# Side-chain preferences of a minibinder against bacterial carbon monoxide dehydrogenase

Target sequence, possibly a single domain of the enzyme: MKIDGTYAFKAPQDKVWEIFNTVEYLQEALPGCEKLEEVEPGKYDVYLKIGISAVKGKYKGKFEIADPRPPNSYKLIGEGKGLPGFVKGEALIELSTEGEGTLLAYHGDMQVGGLLAGIGQRMIGGISKMMLEQFFKSIEKIVNQKGNIGG

Starting binder, 94 residues: SLKEIEKKVNEELEKILKTEDPYEKIKELFEKYKRLMRKYFGEGNEDVNAPLSFFEFILKRNEKNKNDKDRMEFLAKTFKLLARLLREYAEEHQ

Predicted starting complex, target first:
């Protein structure tokens, strides 16, 4: 299943890049995240608790930041597993400057299995987009609080 | 129609954001909307139950942000996305 979209941050590209590469800020921003641990450079273990209907439960996963080209792009490769099923995916993440802000573009693919596969792709895509926008909004808040950006 | 319901949700959310306690009013509107969607699509439609449950998850996690106007506007934006998603789903399945 393809996932594509954009998000416009009200923050400079270098600061957005810094937040995306700081484990404490990522943990703060991830919906349902109970623990996020960098186990090797660019490789993370993640523990989530999700309260969404048929997908409710604890999930354990890992993801990798591959091919980083600071402050412009990287490839995100991830997987997670819980009682209701599994998720696997990868995405190209691209940042570019837009005025005084940053445009993030993402292009990726996602697979779901187990009970999660009973949810149609349109709805999985819609949920994923809502989750990503919540994540990006939280990142923007963190940048504005910890990056010393006025306004 | 779901088009009319989406329009009404959008209009009510704009009014709610101008009140003193938008969080509780958003929550009340969502509970009404959820009941309507479950009646319209059927109680066991997991394609519909999943995104409804996801918004409920986000709503509950934003209770701590109920006094943050920017967060309430964003919560309303997310609700508008949900309403559009379900309207589009209905149009594909009519």
């Amino acid at each position: 299943m393809k996932i594509d979209g954009t998000y416009a941050f009200k923050a400079p590209q270098d600061k957005v890049w810094e937040i995306f590469n700081t484990v404490e800020y990522l943990q703060e921003a991830l919906p349902g995240c109970e623990k996020l641990e960098e186990v090797e450079p660019g490789k993370y273990d993640v523990y989530l608790k999700i309260g969404i209907s048929a997908v409710k439960g604890k999930y354990k996963g890992k993801f990798e930041i591959a091919d980083p080209r600071p402050p412009n792009s990287y490839k995100l490769i991830g997987e997670g597993k819980g009682l209701p099923g599994f998720v696997k995916g990868e995405a190209l993440i691209e940042l570019s400057t837009e005025g005084e802000g940053t445009l993030l573009a993402y292009h990726g693919d996602m697979q779901v299995g187990g009970l999660l596969a009973g949810i149609g792709q349109r709805m999985i895509g819609g949920i994923s987009k809502m989750m990503l926008e919540q994540f990006f909004k939280s990142i923007e808040k963190i940048v504005n609080q910890k990056g010393n950006i006025g306004g | 129609s779901l088009k009319e319901i989406e329009k009404k949700v959008n209009e009510e959310l704009e009014k709610i954001l101008k009140t003193e306690d938008p969080y509780e009013k958003i929550k009340e509107l969502f509970e009404k909307y959820k009941r309507l969607m479950r009646k319209y699509f059927g109680e066991g439609n997991e394609d519909v139950n999943a995104p409804l449950s996801f918004f409920e998850f986000i709503l509950k996690r934003n209770e701590k942000n109920k006094n943050d106007k920017d967060r309430m506007e964003f919560l309303a934006k997310t609700f508008k996305l949900l309403a559009r998603l379900l309207r589009e789903y209905a149009e594909e399945h009519q």

The site centers on a helical stretch of the target, where hydrophobic Met123, Ile127, Met130 and Met131 lie between Arg122 at one end and Glu133, Gln134, Lys137 and Lys141 at the other. A target loop carrying Ile52 runs alongside. The binder covers this surface with helices 3 and 4.

All structures and changes in binding described here are predictions, not measurements. Every mutation is in the binder, and each mutant is built from and compared with the working design, the best one up to that point.

## The central patch and its polar border

With Phe54→Ile in place, predicted binding is stronger than for the starting design. Both side chains meet the target's Ile127, Met130 and Met131, but isoleucine exchanges target Ile52 for Val55. Binder Phe57 and Ile58 also gain contact with target Met131 and Met130, respectively, suggesting that the smaller residue lets helix 3 settle more closely. Ile54 is carried forward.

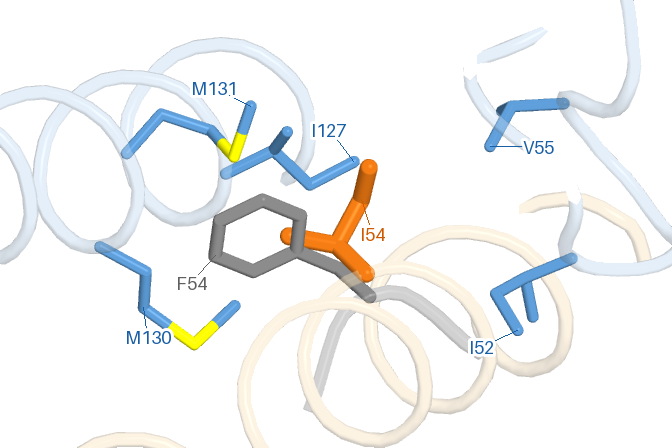
Phe54→Ile among target Ile52, Val55, Ile127, Met130 and Met131, with the old side chain in gray, the new one in orange and target residues in blue. Only one of the repeated predictions is pictured each time, with dashes for its possible hydrogen bonds; the discussion ignores those that don't recur across predictions.

The model estimates that Asp70→Gln greatly diminishes binding. Aspartate forms a salt bridge with target Lys137, which neutral glutamine cannot reproduce. That pairing may matter at this stage, but the mutant cannot be placed reliably on the target, so the cause is uncertain. Asp70 stays.

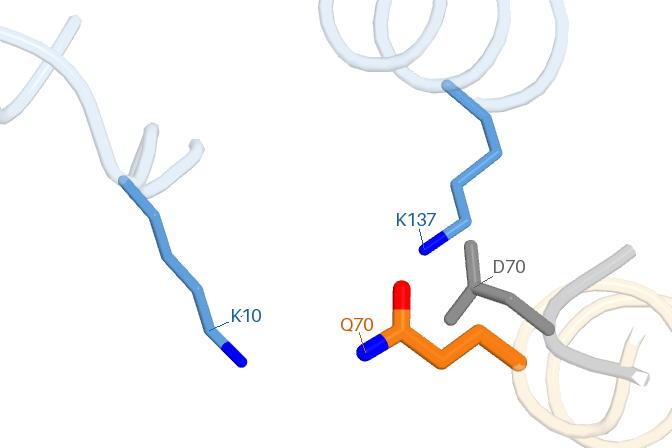
Asp70→Gln, shown with target Lys10 and Lys137.

The predicted interaction of the Thr78→Met + Leu81→Gln mutant loses much of its strength against the working design. Both original residues rest on target Met130, and Leu81 also touches Lys129. Added bulk at 78 or a polar amide at 81 could disturb this packing, but no dependable complex emerges and the effects cannot be separated. Neither mutation is kept.

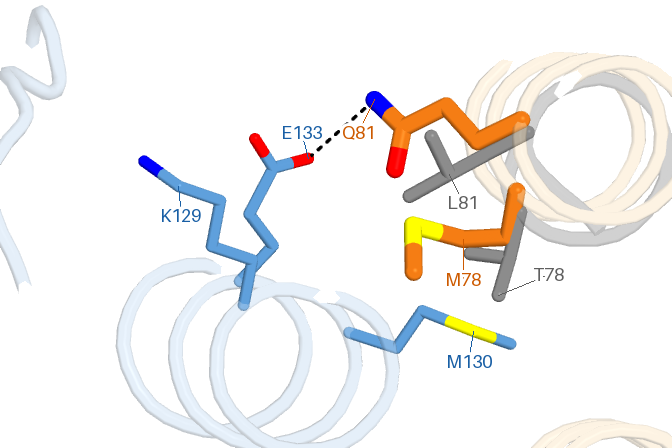
Thr78→Met + Leu81→Gln near target Lys129, Met130 and Glu133.

## Helix 3 and the neighboring face of helix 4

With Ala50→Phe, computed binding is stronger than for the working design. Alanine reaches only target Ile119, whereas the ring also meets Leu116 and Ile127. Covering more hydrophobic surface probably outweighs the loss of a hydrogen bond from binder Asp47 to the backbone of target Gly120. Phe50 joins the working design.

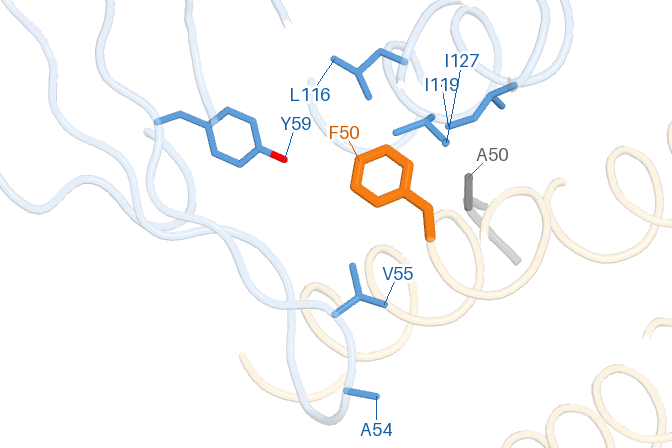
Ala50→Phe with target Val55, Tyr59, Leu116, Ile119 and Ile127.

Ile58→Met is estimated to diminish binding sharply. Isoleucine sits against target Met130 and Met131, and the mutant has no well-defined bound arrangement. Since both residues are hydrophobic, the likely issue is shape, with a long, flexible chain replacing a compact, branched one. Ile58 is retained.

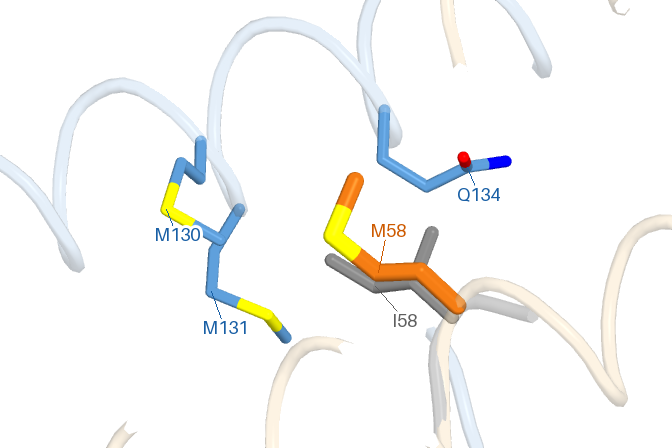
Ile58→Met beside target Met130, Met131 and Gln134.

The modelled interaction of the Phe74→Thr mutant gains strength over the working design. Threonine keeps the contacts with target Glu133 and Lys137 but gives up Gln134, which binder Ile58 now touches. Binder Asp68 also forms a salt bridge with target Lys141. A small polar residue plausibly suits these charged surroundings better than an aromatic ring. Thr74 is adopted.

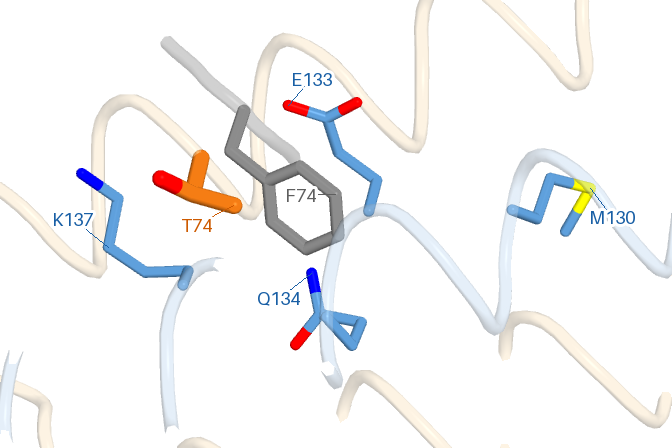
Phe74→Thr with target Met130, Glu133, Gln134 and Lys137.

With Phe57→Met + Arg61→Phe in place, binding is predicted to be stronger than for the working design. Met57 preserves the ring's contacts with target Pro31, Gly32 and Ile50 and adds Met131. Arg61 touches only target Pro31, while Phe61 spreads across Ala29, Leu30, Pro31 and Ser138. The broader nonpolar coverage may explain the gain, though neither mutation can be credited alone. Both are carried forward.

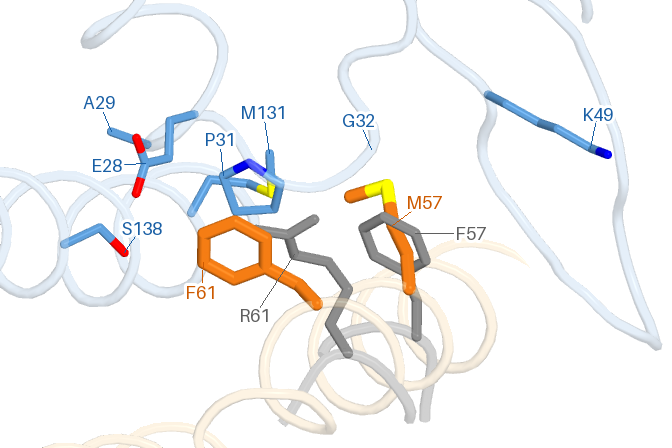
Phe57→Met + Arg61→Phe near target Ala29, Pro31, Gly32, Met131 and Ser138.

## The target loops and charged margins

The model estimates that Ser53→Asp leaves binding essentially unchanged. The binder's serine only grazes target Ile50, Gly51 and Val55, and aspartate lies against Gly51 without forming a salt bridge. This peripheral position appears to tolerate a small polar residue, charged or not. The serine stays.

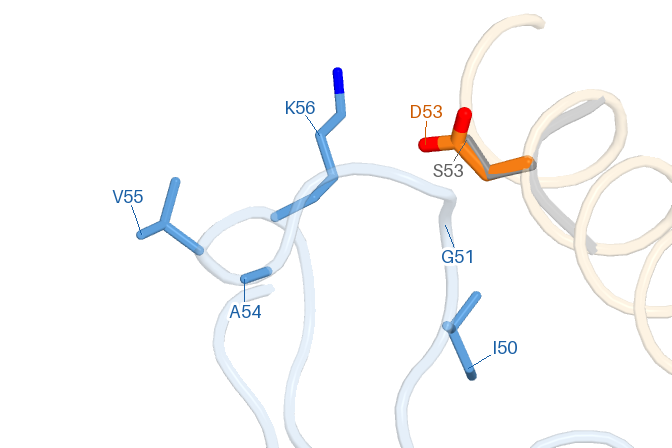
Ser53→Asp beside target Ile50, Gly51, Ala54, Val55 and Lys56.

Introduced into the current working design, Asp70→Gln roughly keeps the predicted strength of the interaction. Aspartate now forms salt bridges with target Lys137 and Lys141, but also lies near the like-charged Glu140. Glutamine trades both attraction and repulsion for a hydrogen bond to Lys141. The contrast with its earlier, large predicted loss suggests that the improved interface depends less on this one charge. Asp70 remains.

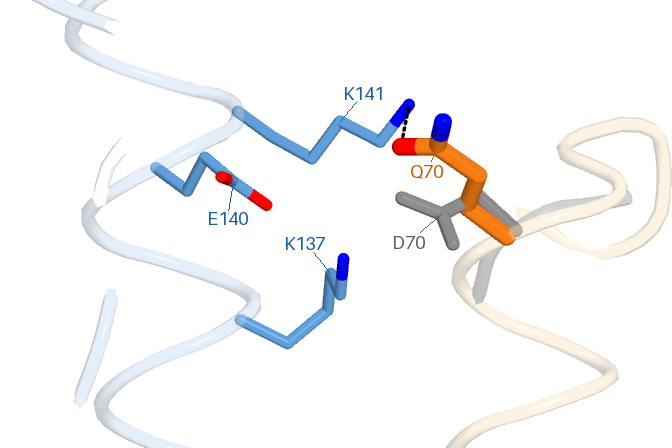
Asp70→Gln with target Lys137, Glu140 and Lys141.

With Met57→Tyr, modelled binding is weaker than for the working design. Tyrosine still meets target Pro31, Ile50 and Met131, adds Ile52 and hydrogen-bonds to the Gly32 backbone. However, binder Phe61 loses target Ala29 and Ser138, and binder Ile54 shifts from target Ile50 to Val55. The rigid ring seems to make its contacts at its neighbors' expense, and Met57 is kept.

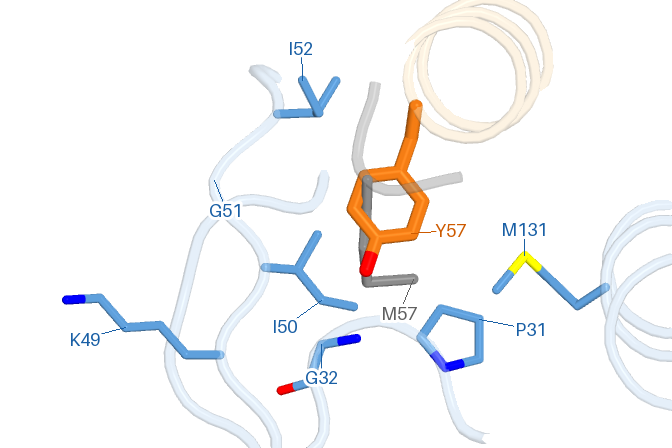
Met57→Tyr among target Pro31, Gly32, Ile50, Ile52 and Met131.

Arg38→Leu + Phe50→Ile is estimated to have little effect on binding. Arg38, on helix 2, merely brushes target Ala54, and leucine makes no lasting contact. The binder's new Ile50 holds target Leu116 but loses Ile127. Given the earlier result for alanine, reaching Leu116 may matter more than aromaticity, although the paired mutation limits this inference. Neither is adopted.

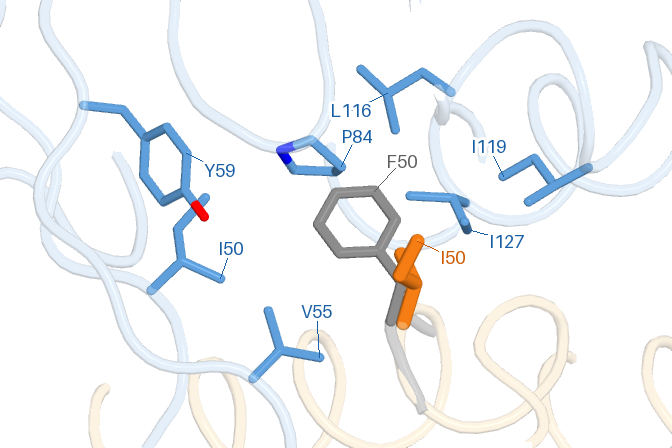
Phe50→Ile with target Ile50, Val55, Leu116, Ile119 and Ile127.

The computed interaction of the Arg38→Glu mutant has about the strength of the working design. The faint contact with target Ala54 disappears and nothing replaces it. Tolerance of a charge reversal suggests that position 38 lies effectively outside the interface. Arg38 stays.

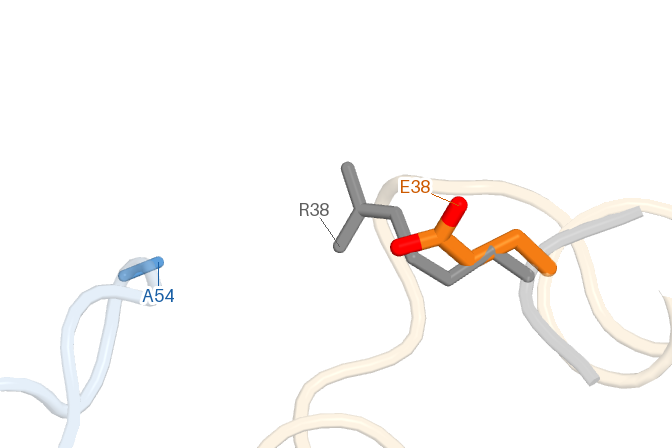
Arg38→Glu, shown with target Ala54.

With Glu88→Arg, predicted binding is about the same as for the working design. Both side chains lie against target Arg122, but a salt bridge gives way to neighboring positive charges. The contacts do not explain why this costs so little, though binder Glu92 also pairs with Arg122 and may compensate. Glu88 is retained.

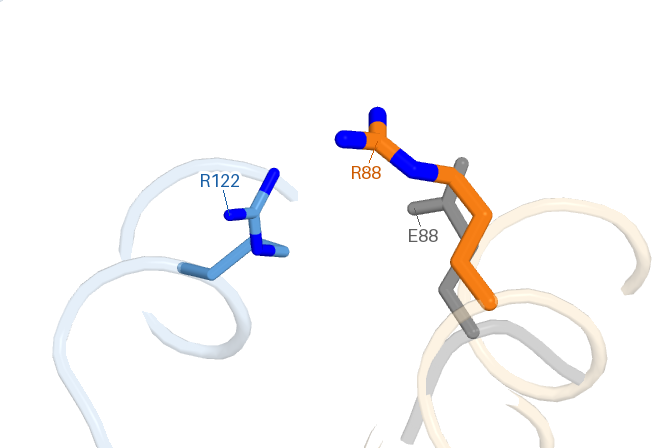
Glu88→Arg next to target Arg122.

## The helix 4 face, from Lys141 to Met123

The model estimates that Arg71→Lys + Leu86→Lys diminishes binding. Lys71 keeps arginine's contacts with target Ser138 and Lys141 and adds Lys137, but loses the hydrogen bond to Ser138. Lys86 scarcely reaches target Met123, against which leucine packs, and binder Phe61 loses target Ser138. Either mutation could be responsible, and neither is kept.

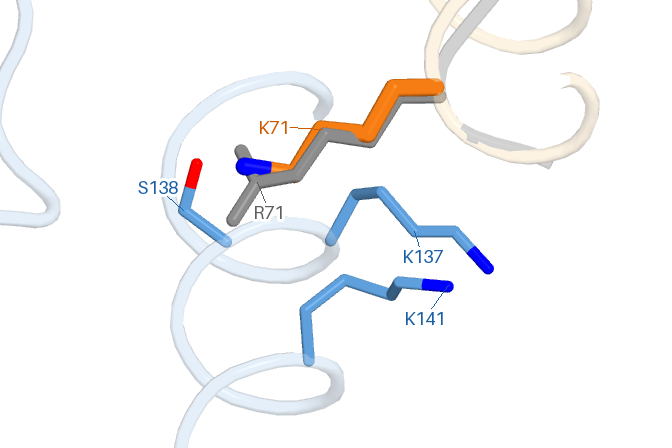
Arg71→Lys with target Lys137, Ser138 and Lys141.

The Thr74→Ser mutant approximately keeps the predicted strength of the working design. Serine still touches target Lys137 and forms hydrogen bonds with Glu133 and Gln134. These gains may be offset by lost packing between binder Phe61 and target Ser138, and between binder Asp70 and target Lys141. Either small hydroxyl residue appears suitable, and Thr74 stays.

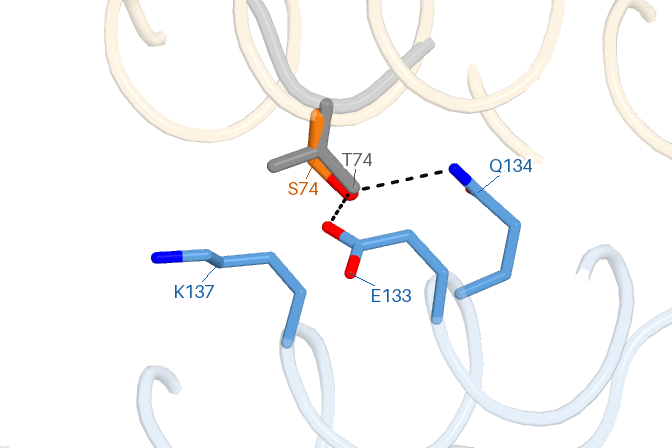
Thr74→Ser with target Glu133, Gln134 and Lys137.

With Ser53→Leu + Thr74→Lys in place, computed binding is far weaker than for the working design. Leu53 finds no stable partner on the target, while Lys74 retains threonine's contacts and adds a salt bridge to target Glu133. The contacts alone do not account for so large a loss. Both mutations enlarge positions that accept small polar residues, so size may be involved at either. Both are discarded.

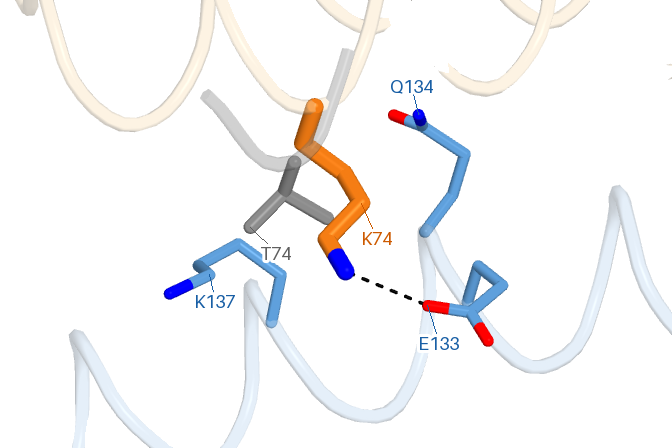
Thr74→Lys with target Glu133, Gln134 and Lys137.

Ser53→Phe + Leu86→Arg is estimated to diminish binding severely, and the model finds no convincing complex. The mutant places a large ring where serine skims the target's Ile50–Val55 segment, and a charge where leucine covers target Met123. Each echoes an earlier unfavorable pair, but neither is tested alone. The working design is unchanged.

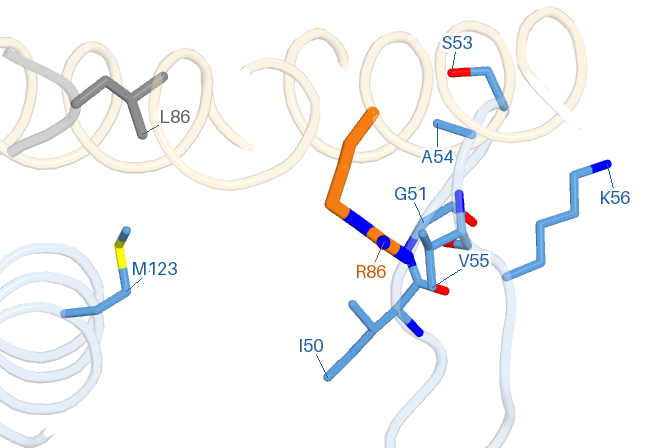
Leu86→Arg, with the mutant overlaid on the working design's pose and target Met123 and residues from Ile50 to Lys56 drawn.

The modelled interaction of the Tyr89→Phe mutant keeps roughly the strength of the working design. Both rings pack against target Met123, so the hydroxyl appears dispensable. Tyr89 remains.

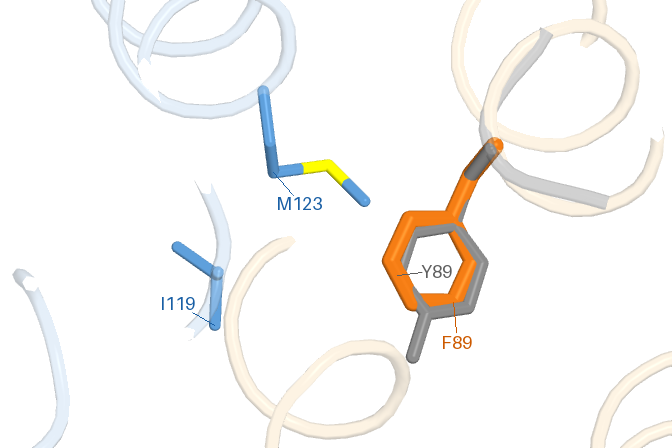
Tyr89→Phe near target Ile119 and Met123.

## The resulting interface

The best design carries Ala50→Phe + Phe54→Ile + Phe57→Met + Arg61→Phe + Phe74→Thr. Its interface is modelled with confidence, and its predicted binding is far stronger than that of the starting design.

Final binder: SLKEIEKKVNEELEKILKTEDPYEKIKELFEKYKRLMRKYFGEGNEDVNFPLSIFEMILKFNEKNKNDKDRMETLAKTFKLLARLLREYAEEHQ

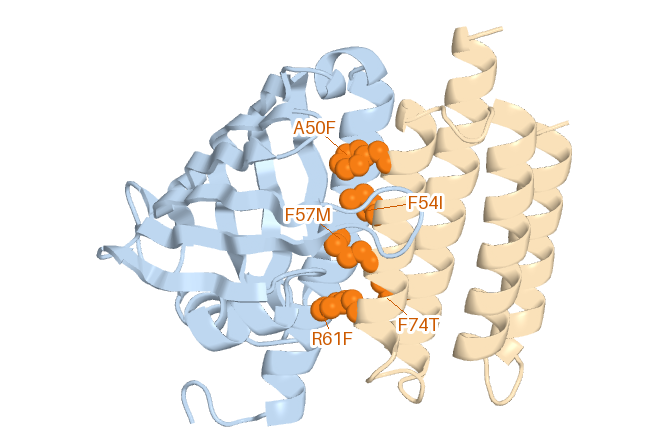
The whole final complex, with the target in pale blue, the binder in pale orange and side chains that differ from the start as orange spheres.

The predictions favor a well-fitted hydrophobic face on binder helix 3. Position 50 suits a nonpolar residue long enough to reach target Leu116, and positions 54 and 58 suit isoleucine against the target's Ile127, Met130 and Met131 patch. Met57 together with Phe61 extends this face to the target loop around Pro31. Phenylalanine at 54, methionine at 58 and tyrosine at 57 are all less favored, so shape appears to count as much as hydrophobicity.

On helix 4, the predictions favor threonine or serine at 74, beside target Glu133 and Lys137. They also support retaining Thr78 and Leu81 over target Met130, Leu86 over Met123 and Arg71 at Ser138, although that evidence comes from paired mutations. With the same caveat, bulky hydrophobic residues at 53, lysine at 74 and positive charge at 86 are best avoided.

The margins are more permissive in these models. Binder positions 38 and 88 tolerate charge reversal, and 89 accepts either tyrosine or phenylalanine. Aspartate remains the safer choice at 70, facing target Lys137 and Lys141, because glutamine is tolerated there only once the rest of the interface has improved.